# Antibody Fv changes at the SAND domain of interferon-induced protein 75

A loop arginine, met by acidic side chains from both antibody chains, marked the binding site on the SAND domain of interferon-induced protein 75 from Mus caroli. All structures were predicted, and every binding outcome was computed from them rather than measured.

Target: NDAVDFLSPTFPVTCGKANGTLFQEKLKQGVSKKCIQNEAGDWLTVKEFLNEGRRATSKDWKKAIRCNGETLRQLEQKGLLF

Starting Fv: VH: EVQLVESGGGLVQPGGSLRLSCAASGFTINKFFMNWVRQAPGKGLEWVGEIFRGIRSPTTHYAESVKGRFTISRDDSKNSLYLQMNSLKTEDTAVYYCARLVRGIDDDDEEDYENIPWGQGTTVTVSS VL: DIVMTQTPLSLSVTPGQPASISCKSSQSDEDDDIDDYLNWVLQKPGQSPQRLIYEASKRASGVPDRFSGSGSGTDFTLKISRVEAEDVGVYYCMQTGDDPTFGQGTKLEIK

This is the structural model for those sequences.
């Protein structure tokens, strides 16, 4: 539901069928950093997470990654993120 | 030359088992989603399942019609994909193709996945 | 699963005339368009499937430019500007944005 605290250091994300946990502190260091941990415990960059979700060619990663069903772009537009 | 070659098809009775193989050459399968697709006689194409090797562990997904009965695996040393089919039903009669359907990424920045041809297929017949 | 619906299922075309095949997806996600994952595949009689179009509108290598793909969102179209005898076969749309699914196929024949 809407219980995610975007001031929290981590929150759940999806891309396609892939699930992970986004670590905000790591993402702030750059999108090329390992900032998402998948269910298997692997540390992934944003691009690697997109690949797991079949979104490797996505032009806008914020539209390809979701939290609680909303894209990160939608959350950004609401002022909740970034 | 980039190539996928399926083998292992044959005639089997309902309830039986069969293992299909797909040998890849010209590219390394472990970086990509690899798929099995089947086509029953006179019917359209039907996705069967996929395998993708993540950084540490592979993941597999299956069509509901085969879940629990079919298992996809691979052998990276042989650059080969496998489909283990158990508890076969007459509805599983089809030509089975392995294919690379999904664009992936590559450390070298370029991958020409549209040039990966489908294999010729291998025929599985499930009949009494 | 995403359902792909093709129309027509059968098409009979005079050589030299255009042909058009529609593909509609059941997905209607505003931010996650399937056009980046929409493909057209041709299976000629007695042959394995071959990719014609990827990413909705890009032609695979070696595909003649009389084939074109278009569309976005849930509605996609494959057009053949001038049908030739070698174009006979079954055309499938396929999406790979989720577990891959195929349309029912459109059989193209020469009349």
């Amino acid at each position: 539901n809407d219980a995610v605290d975007f001031l929290s250091p981590t929150f759940p994300v999806t891309c396609g069928k892939a699930n992970g946990t986004l670590f905000q502190e790591k993402l702030k260091q750059g999108v090329s950093k390992k900032c998402i941990q998948n269910e298997a415990g692997d540390w992934l960059t944003v691009k690697e997470f997109l690949n797991e979700g079949r979104r490797a060619t996505s032009k806008d990663w914020k539209k390809a990654i979701r939290c609680n069903g909303e894209t990160l772009r939608q959350l950004e537009q609401k002022g909740l993120l970034f | 030359e980039v190539q996928l070659v399926e083998s292992g098809g044959g005639l089997v009775q309902p309830g039986g088992s069969l293992r299909l193989s797909c040998a890849a050459s010209g590219f390394t399968i472990n970086k990509f989603f690899m798929n099995w697709v089947r086509q029953a006689p006179g019917k359209g194409l039907e996705w069967v399942g996929e395998i993708f090797r993540g950084i540490r562990s592979p993941t597999t997904h299956y069509a509901e019609s085969v879940k629990g009965r079919f298992t996809i695996s691979r052998d990276d040393s042989k650059n080969s994909l496998y489909l283990q089919m158990n508890s076969l039903k007459t509805e599983d009669t089809a030509v089975y193709y392995c294919a690379r359907l999904v664009r992936g990424i590559d450390d070298d920045d370029e991958e020409d996945y549209e040039n990966i041809p489908w294999g010729q297929g291998t025929t599985v017949t499930v009949s009494s | 699963d995403i359902v792909m619906t093709q129309t027509p299922l059968s098409l009979s075309v005079t050589p030299g005339q255009p042909a058009s095949i529609s593909c509609k997806s059941s997905q209607s996600d505003e931010d996650d368009d399937i056009d980046d994952y929409l493909n057209w595949v041709l299976q000629k009689p007695g042959q394995s499937p071959q990719r014609l179009i990827y990413e909705a509108s890009k032609r695979a290598s070696g595909v003649p430019d009389r084939f074109s793909g278009s569309g976005s969102g849930t509605d996609f179209t494959l057009k053949i500007s001038r049908v030739e005898a070698e174009d006979v076969g079954v055309y499938y749309c396929m999406q790979t944005g989720d577990d891959p699914t195929f349309g029912q196929g459109t059989k193209l024949e020469i009349k």

Numbering runs sequentially along each chain; antibody residues carry VH or VL, and unprefixed residues belong to the target. The arginine, R54, initially paired with VH E50 and VL D99 and lay against VH F33. Each step modified the parent sequence, meaning the best design so far.

## The VH loops along the helix

Step 1 combined VH G54→R + VH R103→L + VH I105→Y. The glycine had no stable partner, the arginine touched T57, and the isoleucine lay against K47, N51 and A56. Computed binding was essentially unchanged. In a shifted pose, the new arginine only grazed the target and tyrosine retained K47 and A56. Leucine kept T57, suggesting that this contact needed no charge.

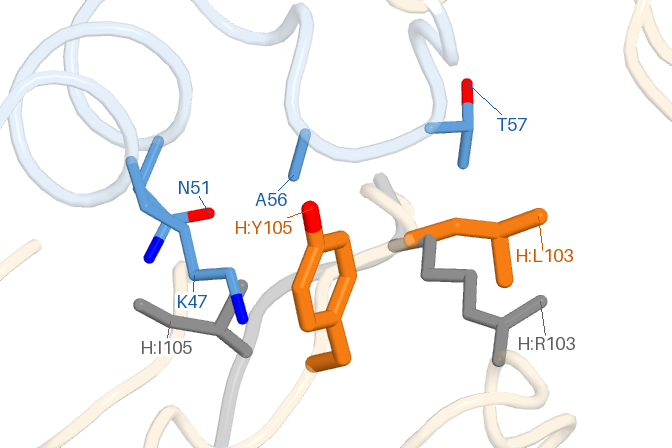
VH I105→Y + VH R103→L with K47, N51, A56 and T57 (old side chains gray, new orange, target blue). Throughout, dashed lines are the polar contacts of just the one model drawn; the discussion ignores those that don't recur across predictions.

Step 2 made VH R56→K + VH G104→T + VH I105→S, replacing a salt bridge partner of D42, a glycine grazing N51 and A56, and the same isoleucine. The design ranked about level. Lysine's backbone hydrogen-bonded to D42 and serine bonded to N51, perhaps offsetting lost packing.

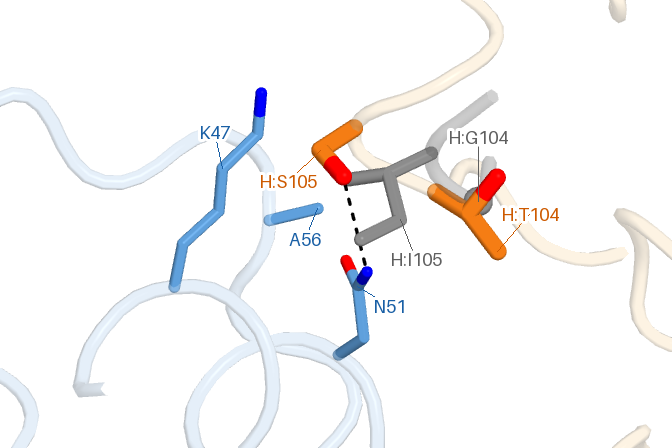
VH I105→S + VH G104→T with K47, N51 and A56.

In step 3, VH G54→F + VL S57→T altered residues without stable contacts. Predicted binding held steady. Phenylalanine reached E48 and E52, but the added packing brought no evident benefit.

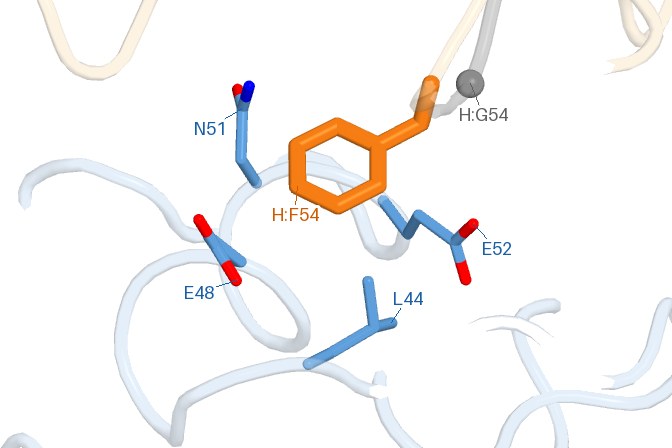
VH G54→F with L44, E48, N51 and E52.

Step 4, VH I55→V + VH I105→S, shortened the isoleucines lying against D42 and L44 and against K47, N51 and A56, respectively. The ranking hardly moved. Valine retained D42 and serine kept its predecessor's partners, each adding backbone hydrogen bonding, so bulk seemed dispensable here.

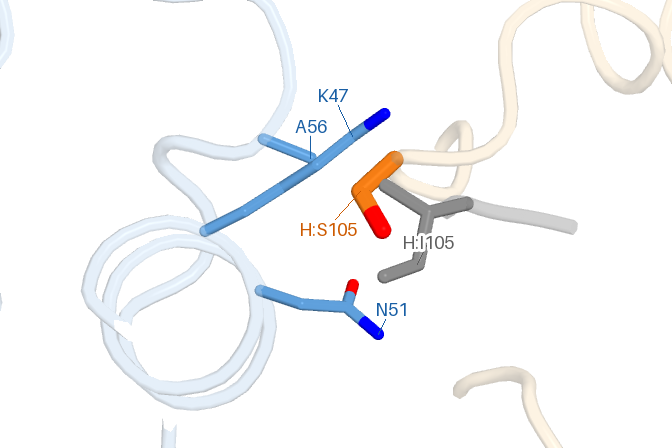
VH I105→S with K47, N51 and A56.

## The R54–T57 loop and its neighbours

Step 5 introduced VH R103→S + VL D98→Y. The arginine had touched T57, while the aspartate paired with K17 and bonded through its backbone to R54. Computed binding went down. The complex could not be placed reliably, so loss of the K17 salt bridge was only a possible cause.

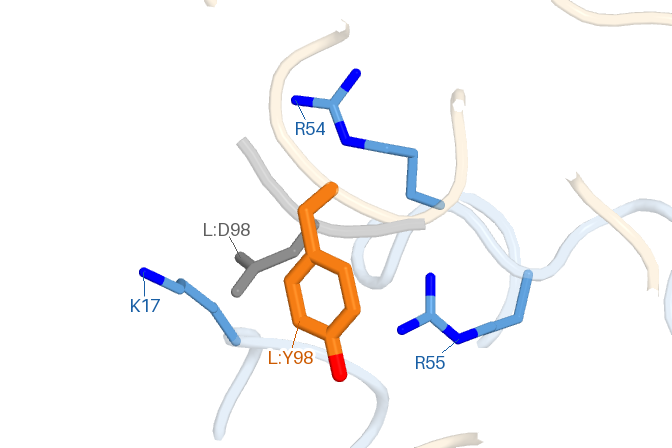
VL D98→Y with K17, R54 and R55.

Step 6 tested VH F33→Y + VL D31→L, where phenylalanine had rested on R54 and aspartate had contacted K63, T71 and Q74. No clear effect on affinity was predicted. Tyrosine kept R54 and hydrogen-bonded to the E52 backbone, while leucine moved to R55; gains and losses may have balanced.

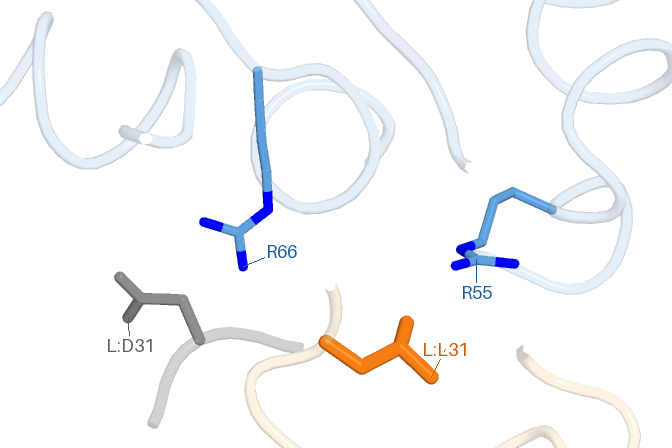
VL D31→L with R55 and R66, the old binder overlaid on the new pose.

Step 7 comprised VH R103→Y + VH N115→I + VL D99→N. The arginine had touched T57, the asparagine nothing consistently, and the aspartate had formed salt bridges with K17 and R54. The modelled interface was about as good as before. The pose shifted, with tyrosine against T57 and VL N99 hydrogen-bonded to R54, suggesting that the latter position needed no charge.

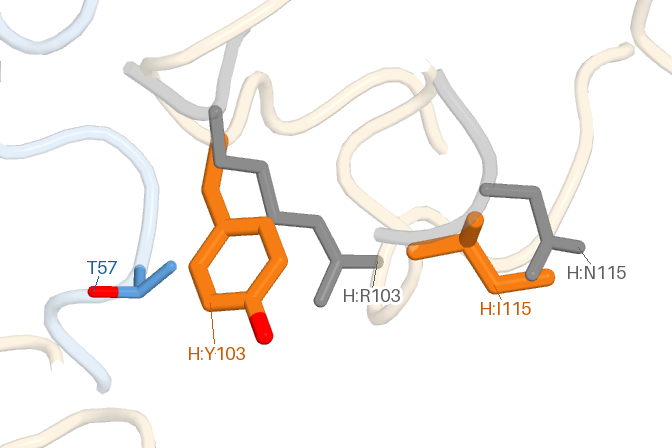
VH R103→Y + VH N115→I with T57.

In step 8, VL Y37→L + VL G97→D replaced residues that met R55 through packing and backbone hydrogen bonding, respectively. The design ranked slightly higher and became the parent sequence. Both contacts persisted, while VH F33 gained E52 and VL D33 gained S58. Negative charge near R55 may have helped, although neither change was tested alone.

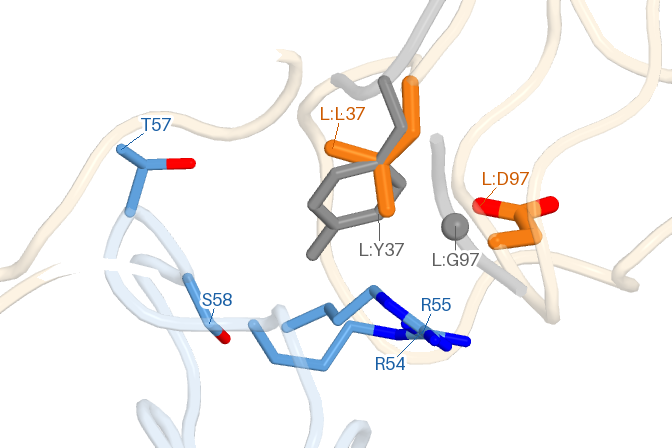
VL Y37→L + VL G97→D with R54, R55, T57 and S58.

## The strand, the helix and K17

Step 9 applied VH F33→Y + VH I55→L + VH D107→E. Phenylalanine had lain against E52 and R54, isoleucine against D42, and aspartate had no regular partner. Predicted binding was weaker. No dependable pose emerged to explain why, and the same tyrosine had been tolerated in step 6.

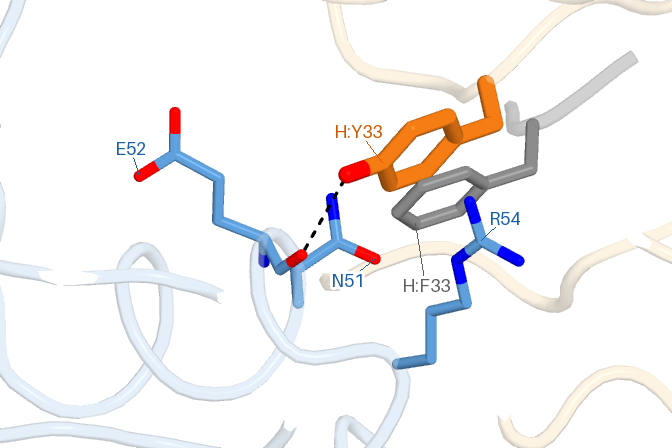
VH F33→Y with N51, E52 and R54.

Step 10, VH G54→F + VL A56→T, involved positions lacking lasting contacts. Computed binding stayed about level. The ring settled on L44 and E48, and VH D106 paired with K47; as in step 3, covering more of the helix apparently added little.

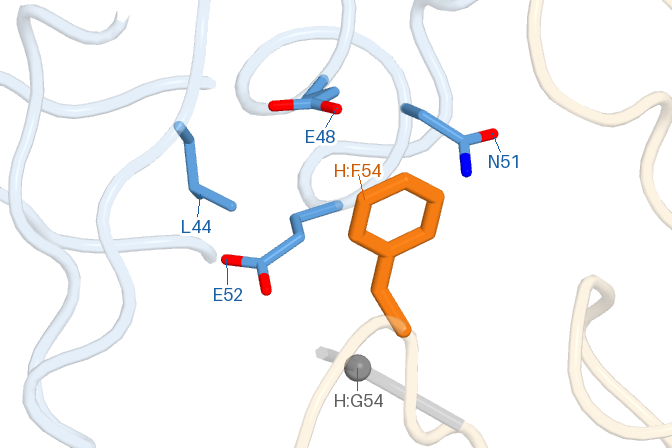
VH G54→F with L44, E48, N51 and E52.

Step 11 made VL E30→D + VL D99→W. The glutamate had no stable contact, whereas the aspartate paired with K17 and R54. Computed binding went up, and both changes were carried forward. Tryptophan only brushed R54, but VL D98 now formed a salt bridge with it and the VH K31 backbone bonded to N51. The benefit may therefore have been indirect.

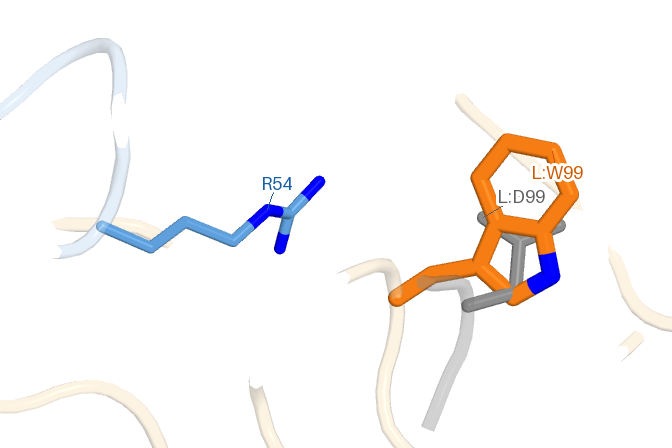
VL D99→W with R54, the old binder overlaid on the new pose.

In step 12, VH F33→Y + VH V102→F enlarged side chains that both rested on R54. The modelled interface deteriorated sharply. Crowding around R54 was a plausible cause, but there was no reliable pose to confirm it.

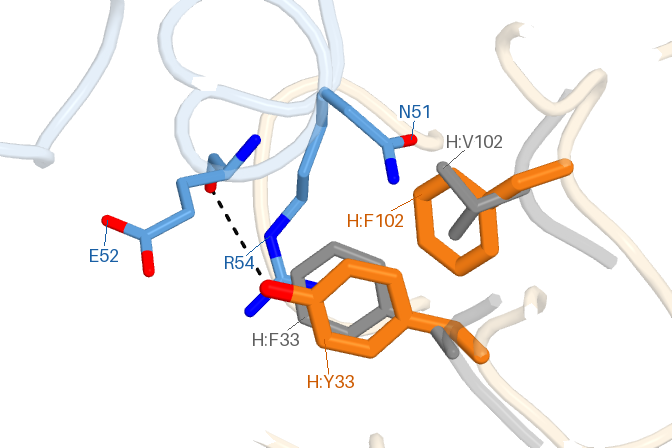
VH F33→Y + VH V102→F with N51, E52 and R54.

Step 13 combined VH R56→Y + VL D98→L + VL W99→E. The arginine had contacted A40 and G41 and paired with D42; the aspartate had touched K17 and paired with R54, which tryptophan grazed. Predicted binding was stronger, making this the parent sequence. In a shifted pose, tyrosine lay across D42, L44 and E48 and hydrogen-bonded to K34 and E48, while VH R53 engaged N51 and E52. Leucine rested on K17, and glutamate had no lasting partner. A hydroxyl-bearing ring plausibly suited the mixed polar and nonpolar patch around L44, though its contribution was not isolated.

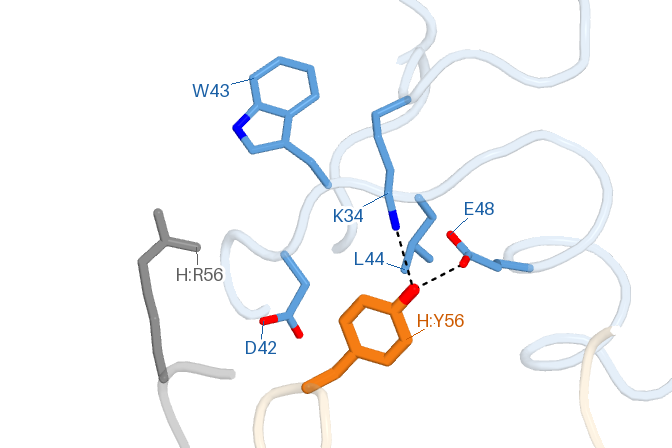
VH R56→Y with K34, D42, W43, L44 and E48, the old binder overlaid on the new pose.

## CDR-H3 and the adjoining VL surface

Step 14 introduced VH I105→Y + VL L37→Y, where isoleucine had contacted E48 and N51 and leucine R54. The design ranked far lower. The pose moved, with VH Y105 against A56 and T57 and VL Y37 on R55, while VH Y56 lost L44 and VH R53 lost its bond to N51. Both tyrosines had been tolerated earlier, so their bulk may have conflicted specifically with this parent's arrangement.

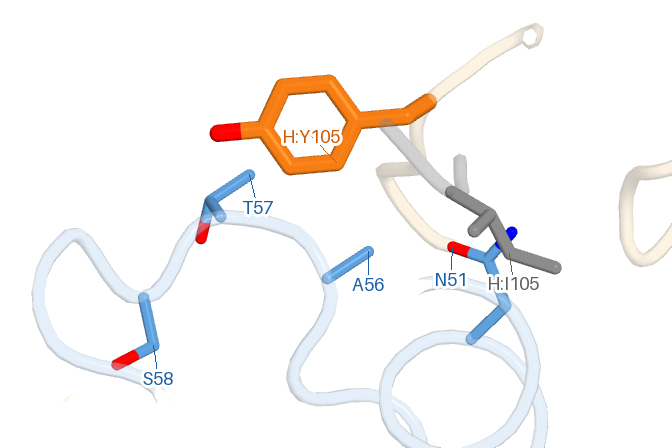
VH I105→Y with N51, A56, T57 and S58, the old binder overlaid on the new pose.

Step 15 tested VH I105→S + VL E55→Y + VL T96→Q. Isoleucine had lain against E48 and N51, glutamate had grazed T57, and threonine's backbone had bonded to R54. Computed binding went down steeply. Without a trustworthy pose, contacts could not explain the drop. Serine's earlier tolerance suggested that the larger VL residues or the altered parent were responsible.

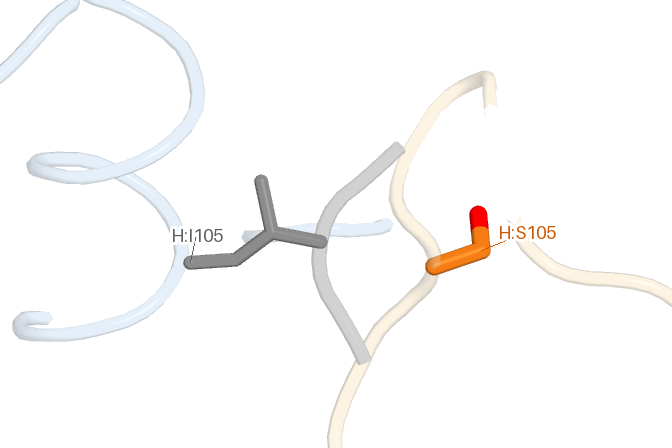
VH I105→S, the old binder overlaid on the new pose, with no target residue near enough to draw.

## The whole interface

The best design came from step 13 and differed from the start by VH R56→Y + VL E30→D + VL Y37→L + VL G97→D + VL D98→L + VL D99→E. Together these changes were expected to enhance affinity greatly, although the modelled interface carried only moderate confidence.

Final Fv: VH: EVQLVESGGGLVQPGGSLRLSCAASGFTINKFFMNWVRQAPGKGLEWVGEIFRGIYSPTTHYAESVKGRFTISRDDSKNSLYLQMNSLKTEDTAVYYCARLVRGIDDDDEEDYENIPWGQGTTVTVSS VL: DIVMTQTPLSLSVTPGQPASISCKSSQSDDDDDIDDLLNWVLQKPGQSPQRLIYEASKRASGVPDRFSGSGSGTDFTLKISRVEAEDVGVYYCMQTDLEPTFGQGTKLEIK

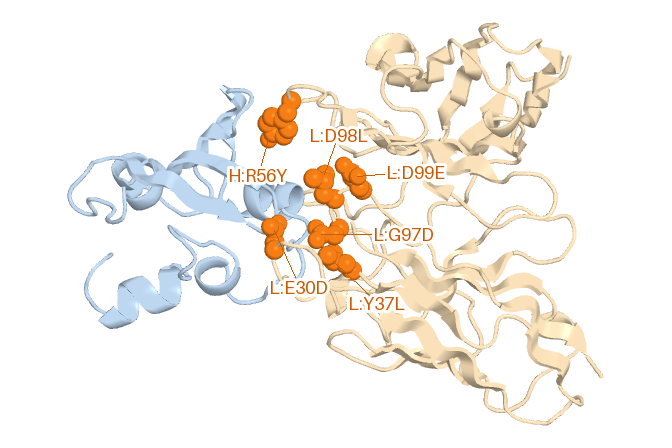
The final complex, with the target pale blue, the binder pale orange and side chains differing from the start as orange spheres.

The predictions favored acidic partners for the target's loop arginines: VH E50 for R54, and VL D32 and VL D97 for R55. R54 was further enclosed by nonpolar VH F33, VH V102 and VL L37, and by the VL T96 backbone. Along the strand and helix, the preferred design used tyrosine at VH 56, hydrogen bonding from VH S57 to D42, aliphatic packing from VH I105, and complementary charges from VH R53 to E52 and VH D106 to K47. Leucine at VL 98 sufficed against K17, and VL 99 needed no salt bridge. Phenylalanine at VH 54 offered no evident gain. Above all, the predictions favored avoiding combinations that enlarged the residues enclosing R54, a feature of every large loss.